User: The target is a bacterial HTH GntR-type domain-containing protein, possibly just one domain of it, and the binder is a nanobody.

Target sequence: MKFKESKSIYLQIADRICDEILQGQYPEEERIPSVREYAGTVEVNANTVVRTYDYLQGLEIIYNKRGIGYFVSTGAKERIITLRKDTFLHEDLPEFFRQLKTLEISMDEIDKMYKKYLEQQ

Starting nanobody: QVQLVESGGGLVRPGGSLRLSCAASGSTFGIPVMGWYRQAPGKQRELVARIFRDGLTRYADSVKGRFTISRDNAKNAVYLQMNSLKPEDTAVYYCNAIKVGRDGADYWGQGTQVTVSS

Backbone model:
């Protein structure tokens, strides 16, 4: 039997930084905290933040100006949204559908529940 | 998890060409970025080229016009066509894939040697 493992810490920090970018805390083309500053803020080893920043650079969500620091890439917000939508549709939605099938819940029921949810917003 | 297998390295004369290939296997959904890095002895590993699922590419200045990256999204494979090779292109070339989602991580191949010499 396999147990679901928790997400690696550097990826959790990557998600947090993406949230902060989406919320406007770090506007596109503006500087984000240094590795040392961010490690102090989230109370993790600096190497974990290095790993996080390397990951985000590879996705071109952030970029480095040598000797100056790290910055939010142009188009980073749109890229984050696209990546999260793709992940949701591929990973979360199939599991949701599997549950609906197992529990014999119809899409008509789901549609009604979603419309009710929207009315309560 | 993702495994990356490189091929296509070798010995070639200056001015020659090589084509590197890398295939991802395993849990391969959610790989927005694939690419190639290289590391020469005594030097830091450097980006050579990367390509996004939508076809957007980035190249190191030192290889622009000589190297072309491409990917086959259906096969989860990335290719590097290296033309007009120079001795300074000699390095170990590493395939890289960046996966997002539940099994998100940077994934790296073992590397393939490219040697450009007379």
């Amino acid at each position: 039997m396999k147990f679901k493992e928790s997400k690696s810490i550097y990826l959790q920090i990557a998600d947090r930084i993406c949230d902060e970018i989406l919320q406007g805390q770090y506007p596109e083309e503006e500087r984000i905290p240094s590795v040392r500053e961010y490690a102090g803020t989230v109370e993790v080893n600096a190497n974990t933040v290095v790993r996080t920043y390397d990951y985000l650079q590879g996705l071109e969500i952030i970029y480095n100006k040598r000797g100056i620091g790290y910055f939010v890439s142009t188009g980073a917000k749109e890229r984050i949204i696209t990546l999260r939508k793709d992940t949701f549709l591929h990973e979360d939605l199939p599991e949701f559908f599997r549950q609906l099938k197992t529990l014999e819940i119809s899409m008509d029921e789901i549609d009604k529940m979603y419309k009710k949810y929207l009315e309560q917003q | 998890q993702v495994q990356l297998v490189e091929s296509g390295g070798g010995l070639v004369r200056p001015g020659g060409s090589l084509r590197l290939s890398c295939a991802a296997s395993g849990s391969t959904f959610g790989i927005p970025v694939m690419g190639w890095y290289r590391q020469a002895p005594g030097k830091q590993r450097e980006l050579v080229a990367r390509i996004f699922r939508d076809g957007l590419t980035r190249y190191a200045d030192s290889v622009k016009g000589r190297f072309t990256i491409s990917r086959d999204n259906a096969k989860n494979a990335v290719y590097l066509q290296m033309n007009s090779l120079k001795p300074e292109d000699t390095a170990v070339y590493y395939c890289n894939a960046i996966k997002v989602g539940r099994d998100g991580a940077d994934y790296w191949g073992q590397g393939t040697q490219v040697t450009v010499s007379s």

How does the starting design sit?

Advisor: All structures and binding outcomes here are computed predictions, not assay measurements. Numbering is sequential along each chain, not by an antibody scheme.

In the binder's CDR2, R50 and R58 form salt bridges with E60, on a target loop, while F52 lies against target L59, E60 and R79. In CDR1, P32 and V33 meet the target's helical L59, P32 also reaches L83, and F29 rests on H90. In CDR3, I98 covers target Y55, G58 and L59, and V100 also meets L59. Binder K99 and R102 make backbone hydrogen bonds to target Y55 and E91 respectively. This design is the first baseline, the best so far, on which each candidate is built and judged.

User: Is the R102K candidate expected to keep, gain or lose binding?

Advisor: It is likely to keep it. Lysine preserves the backbone hydrogen bond to target E91 but gives up arginine's packing there and its salt bridge with target D92. Those side-chain contacts appear dispensable. The baseline stays.

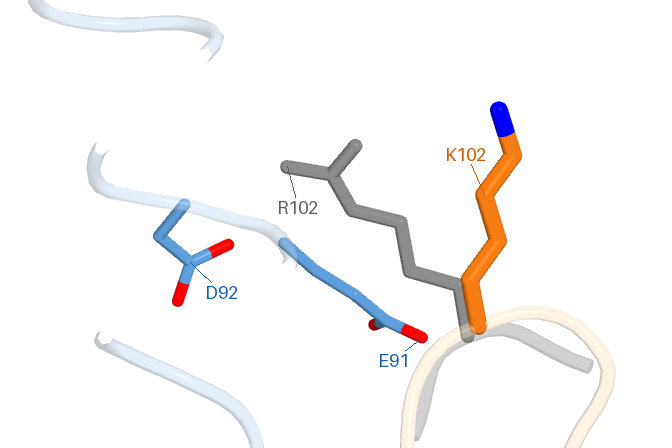
R102K near target E91 and D92, with the old side chain gray, the new one orange and target residues blue. Throughout, dashed lines are the polar contacts of just the one model drawn; the description keeps to bonds found in a majority of the models.

User: Is R50N expected to increase affinity?

Advisor: No, a decrease is expected. Arginine lies against target G58 and E60 and pairs with the latter's negative charge. Asparagine, shorter and neutral, makes no lasting contact, so R50 stays.

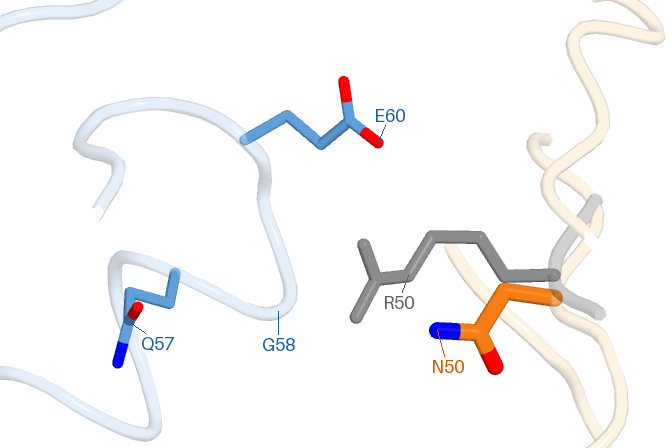
R50N with target Q57, G58 and E60.

User: State whether F52R is favourable or unfavourable for binding.

Advisor: Neither; the prediction looks neutral. Arginine trades the ring's packing against target L59 and R79 for a salt bridge with E60, but brings positive charge close to R79. Binder R50 gains a hydrogen bond to the target's Q57 backbone, while binder R58 loses its packing against E60. These changes may cancel, and the baseline stands.

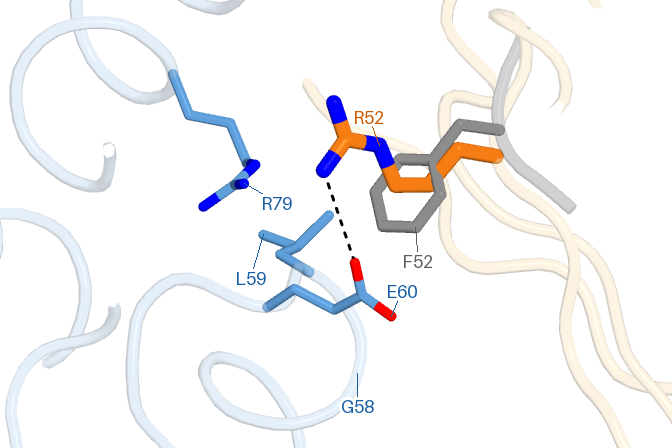
F52R with target L59, E60 and R79.

User: Characterise the effect of G101M.

Advisor: Very unfavourable: predicted binding suffers greatly. Glycine only grazes target K7, T87 and E91, and with methionine no reliable binding arrangement emerges. Perhaps CDR3 needs glycine's small size or flexibility here. The mutation is dropped.

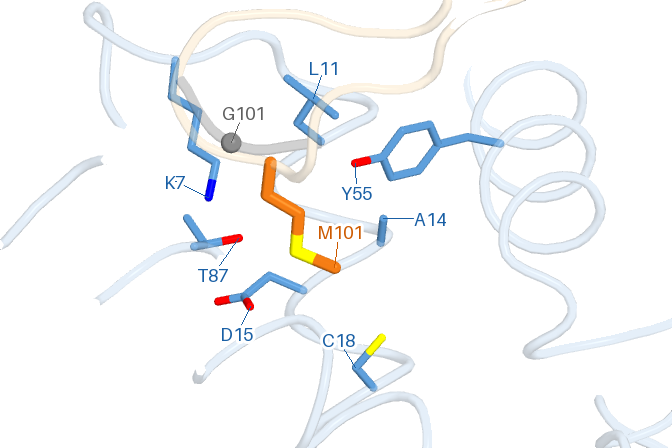
G101M with target residues including K7, Y55 and T87.

User: Would G101H keep, gain or lose binding?

Advisor: It is likely to lose binding. Histidine settles against target E91, but the nanobody shifts. Binder R53 gains contact with target D86 and H90, and binder R50 with the G58 backbone, yet binder V33 leaves target L59 and R102 loses its hold on E91. Accommodating the ring seems to cost more than it returns, so glycine stays.

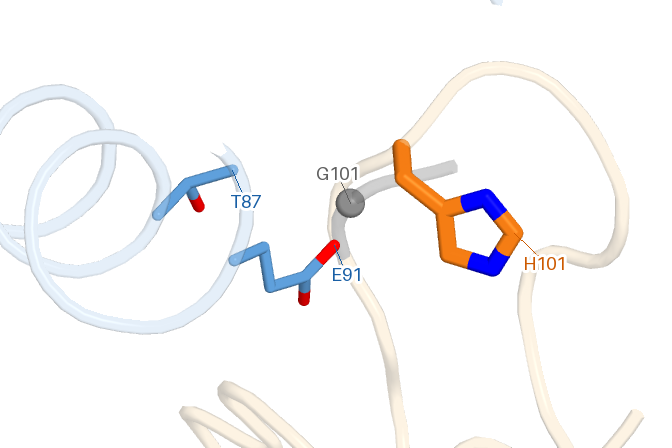
G101H with target T87 and E91.

User: Should F29S raise affinity?

Advisor: No change is expected. The ring's contact with target H90 disappears, and serine merely brushes target E91. That aromatic contact apparently contributes little. The baseline is unchanged.

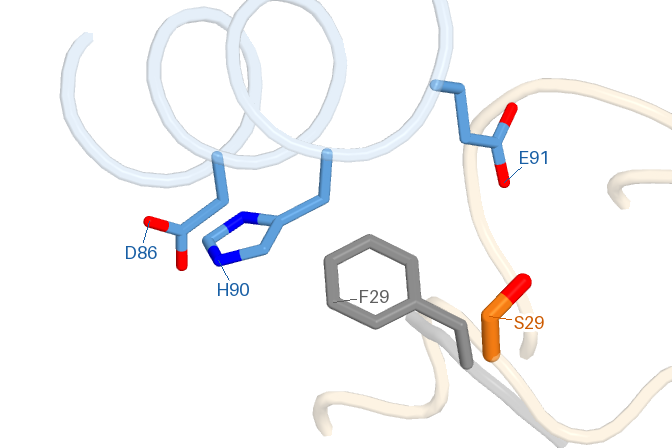
F29S with target D86, H90 and E91.

User: Is A105G favourable or unfavourable?

Advisor: Favourable, by prediction. Alanine and glycine both just skim target Y10, L11 and Y55, so the contacts do not explain it. Removing the methyl group might let CDR3 settle more comfortably. A105G enters the baseline.

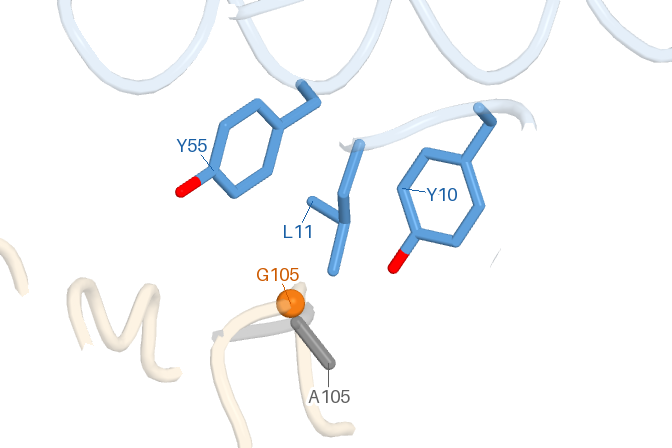
A105G with target Y10, L11 and Y55.

User: What is the effect of V33F+G101F?

Advisor: Predicted binding suffers severely. Binder V33 sits against target L59 in the baseline, and G101 lightly touches target T87 and E91. With both rings added, the nanobody cannot be placed reliably. Crowding is plausible, but neither mutation can be singled out, and both are discarded.

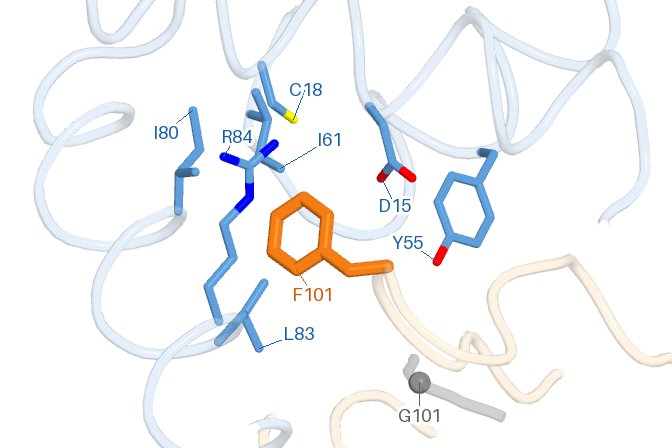
G101F, with the variant laid onto the earlier design's pose, among target residues including Y55, L83 and R84.

User: Does F52L keep, gain or lose binding?

Advisor: It is likely to gain binding. Leucine retains contact with target E60 and R79 but lets go of L59. Binder L56 now meets E60, although binder R102 loses its packing against target E91. A compact, uncharged side chain may fit here better than phenylalanine or arginine. F52L joins A105G in the baseline.

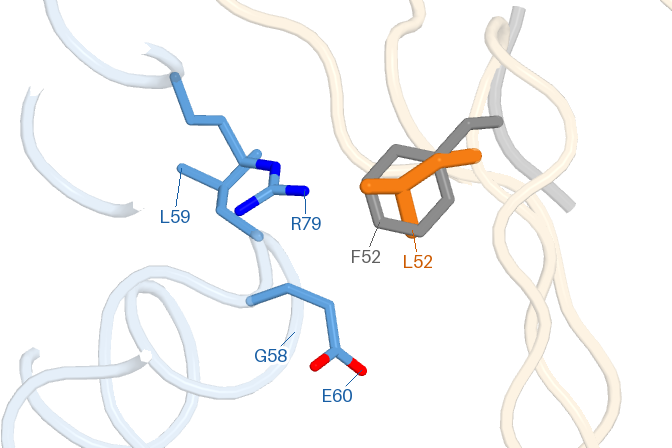
F52L with target L59, E60 and R79.

User: Is G101F alone expected to increase affinity?

Advisor: No, a decrease is expected. The ring rests on target T87, which glycine only grazes. Binder R53 also gains a salt bridge with target D86, and binder V100 reaches target L83. These gains do not explain the decline, but every replacement tried fits a need for glycine, which stays.

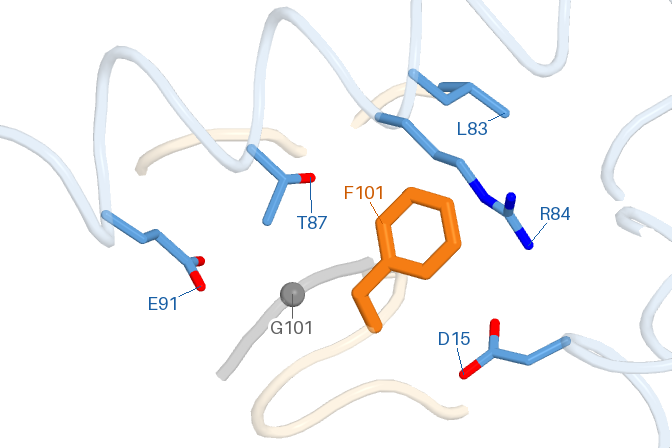
G101F with target L83, T87 and E91.

User: Is R50T favourable or unfavourable?

Advisor: It is predicted to be strongly unfavourable. Threonine loses arginine's packing against target G58 and E60 along with the salt bridge, and binder L56 also comes away from E60. Like asparagine, it probably lacks the reach and charge required. R50 is retained.

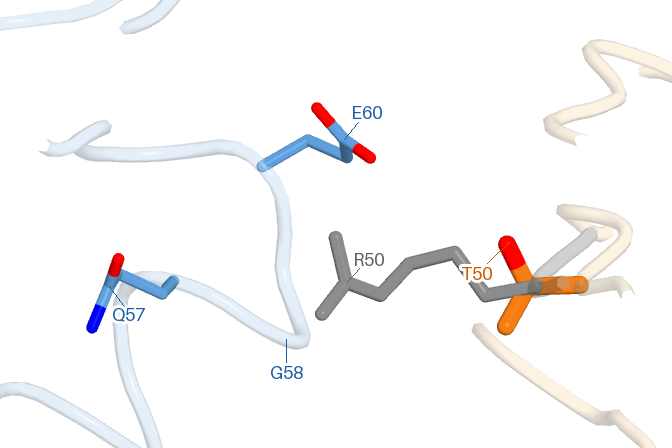
R50T with target Q57, G58 and E60.

User: Characterise the effect of L56F+D106T.

Advisor: Favourable: predicted binding improves. Phenylalanine lies against target E60 as leucine does, and threonine, like aspartate, only skims target Y10 and Y55. Binder P32 loses contact with target L59. A broader surface at 56 or removal of the charge at 106 could help, but the contacts do not say which. Both mutations enter the baseline.

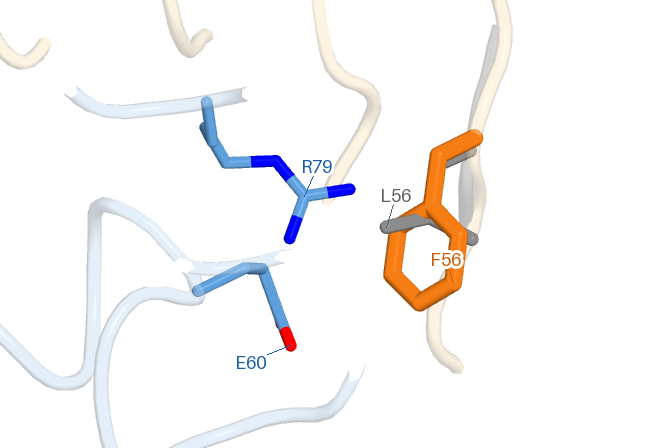
L56F with target E60 and R79.

User: Will R102N+G105R keep, gain or lose binding?

Advisor: It is likely to lose binding. Asparagine preserves the packing and backbone hydrogen bond with target E91 and adds further hydrogen bonding to it. Arginine at 105 brushes target Y10 and Y55, without glycine's light touch on L11. The contacts offer no clear cause, and the pair is set aside.

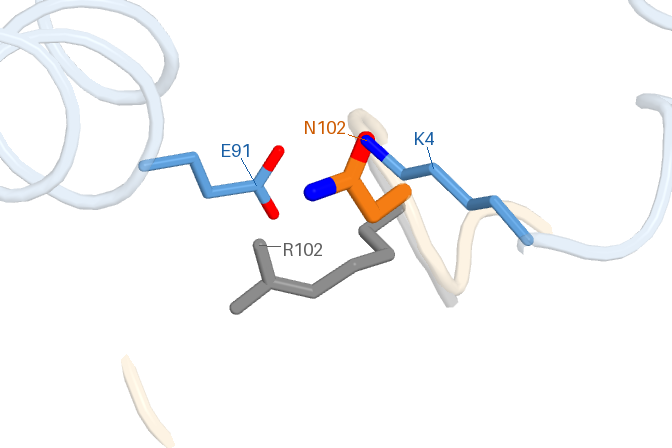
R102N with target K4 and E91.

User: Is P32I expected to improve affinity?

Advisor: No, it should be about unchanged. Isoleucine holds proline's contact with target L83 and adds L59, a natural hydrophobic partner, but binder K99 loses its backbone hydrogen bond to target Y55. The two effects may offset each other. Proline stays.

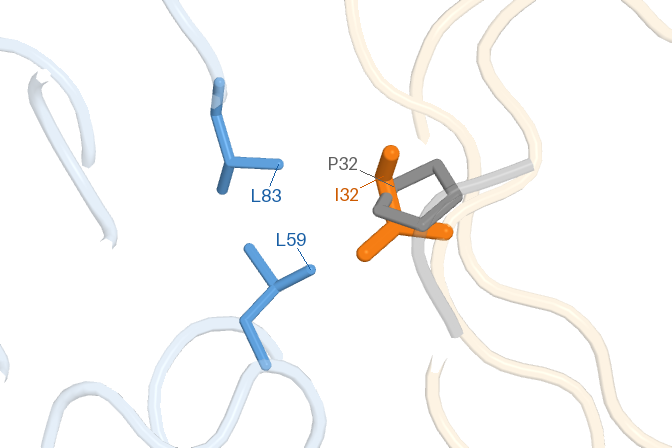
P32I with target L59 and L83.

User: Is R102N by itself favourable or unfavourable?

Advisor: Neither; it is predicted to be neutral, and the baseline holds. Asparagine keeps arginine's packing and backbone hydrogen bond with target E91, so positive charge seems unnecessary here. This points to G105R as the likely liability in the earlier pair, consistent with position 105 preferring a minimal residue.

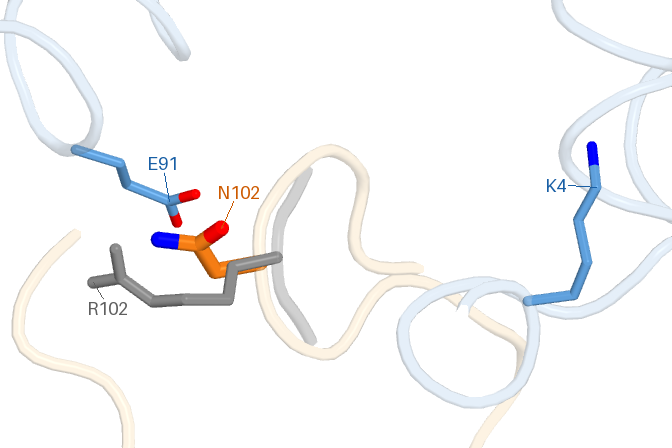
R102N on its own, with target K4 and E91.

User: What effect does R58L have?

Advisor: Unfavourable: modelled binding weakens. Arginine both lies against target E60 and forms a salt bridge with it, whereas leucine hardly reaches it and cannot complement its charge. That glutamate seems to need both binder arginines, so R58 stays.

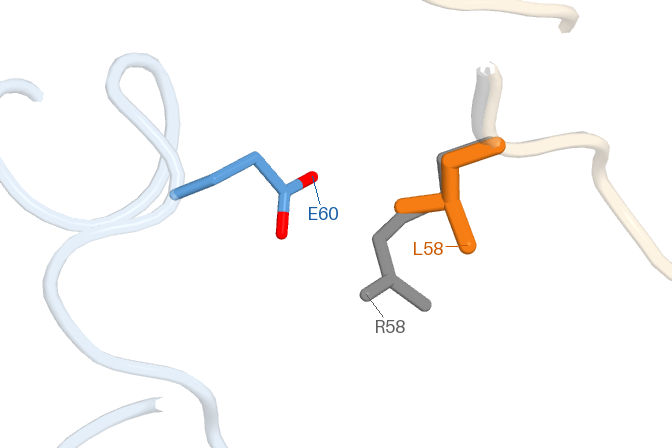
R58L with target E60.

User: Is V33Y+R50N expected to keep, gain or lose binding?

Advisor: It is likely to lose a great deal. Tyrosine meets target G58 instead of valine's partner L59, and asparagine again abandons target G58 and E60. Binder L52, R58 and K99 lose their packing against target R79, packing against E60 and hydrogen bond to Y55, respectively. Binder F29, P32 and D54 gain contacts with target D86, L59 and R79, apparently without compensating. R50N is already unfavourable alone, so tyrosine's share is uncertain. Neither is kept.

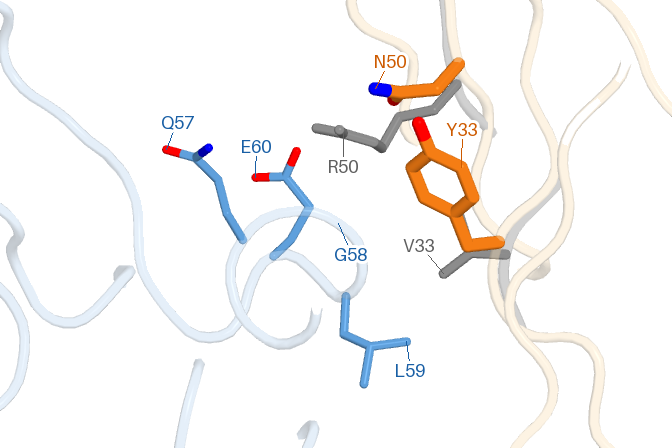
V33Y+R50N with target G58, L59 and E60.

User: Is I98F expected to increase affinity?

Advisor: No, a large decrease is expected. Phenylalanine touches the same target Y55, G58 and L59 as isoleucine, and binder F29 gains contact with target D86, so the contacts leave the loss unexplained. A flat, bulky ring may fit this helical surface less well than a branched chain. I98 stays.

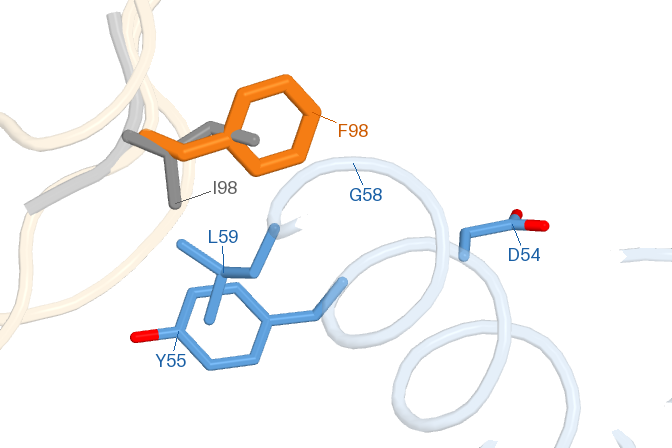
I98F with target Y55, G58 and L59.

User: Which design is best overall, and what does this target want from a binder?

Advisor: The best carries F52L+L56F+A105G+D106T. It is predicted to bind far better than the start, with a confidently modelled interface.

Final nanobody: QVQLVESGGGLVRPGGSLRLSCAASGSTFGIPVMGWYRQAPGKQRELVARILRDGFTRYADSVKGRFTISRDNAKNAVYLQMNSLKPEDTAVYYCNAIKVGRDGGTYWGQGTQVTVSS

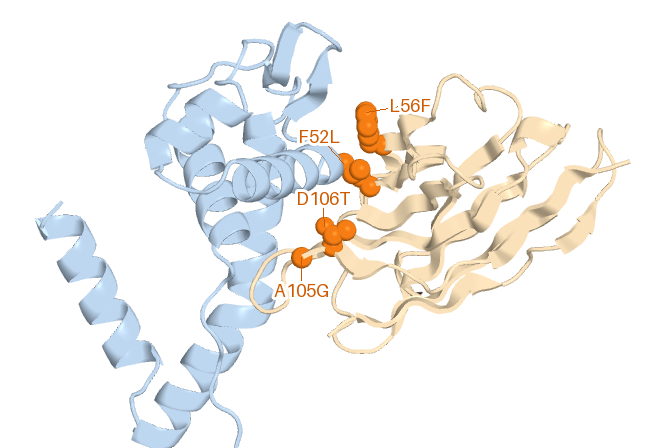
The final complex, with the target pale blue, the binder pale orange and side chains that differ from the start as orange spheres.

The predictions favour long, positive side chains at binder positions 50 and 58, both pairing with target E60. Beside them, they favour leucine at 52, against target E60 and R79, and phenylalanine at 56, though its benefit is seen only together with threonine at 106.

Over target Y55, G58, L59 and L83, the best design uses modest hydrophobic residues, P32, V33, I98 and V100, supported by K99's backbone hydrogen bond. Glycine is favoured at binder 101 and 105, while 29, 32 and 102 tolerate the replacements tried.

The predictions argue against short, uncharged residues at 50 or 58, a ring at 98, and bulk at 101 or, probably, 105. Aromatics at 33 are suspect, though never tested alone.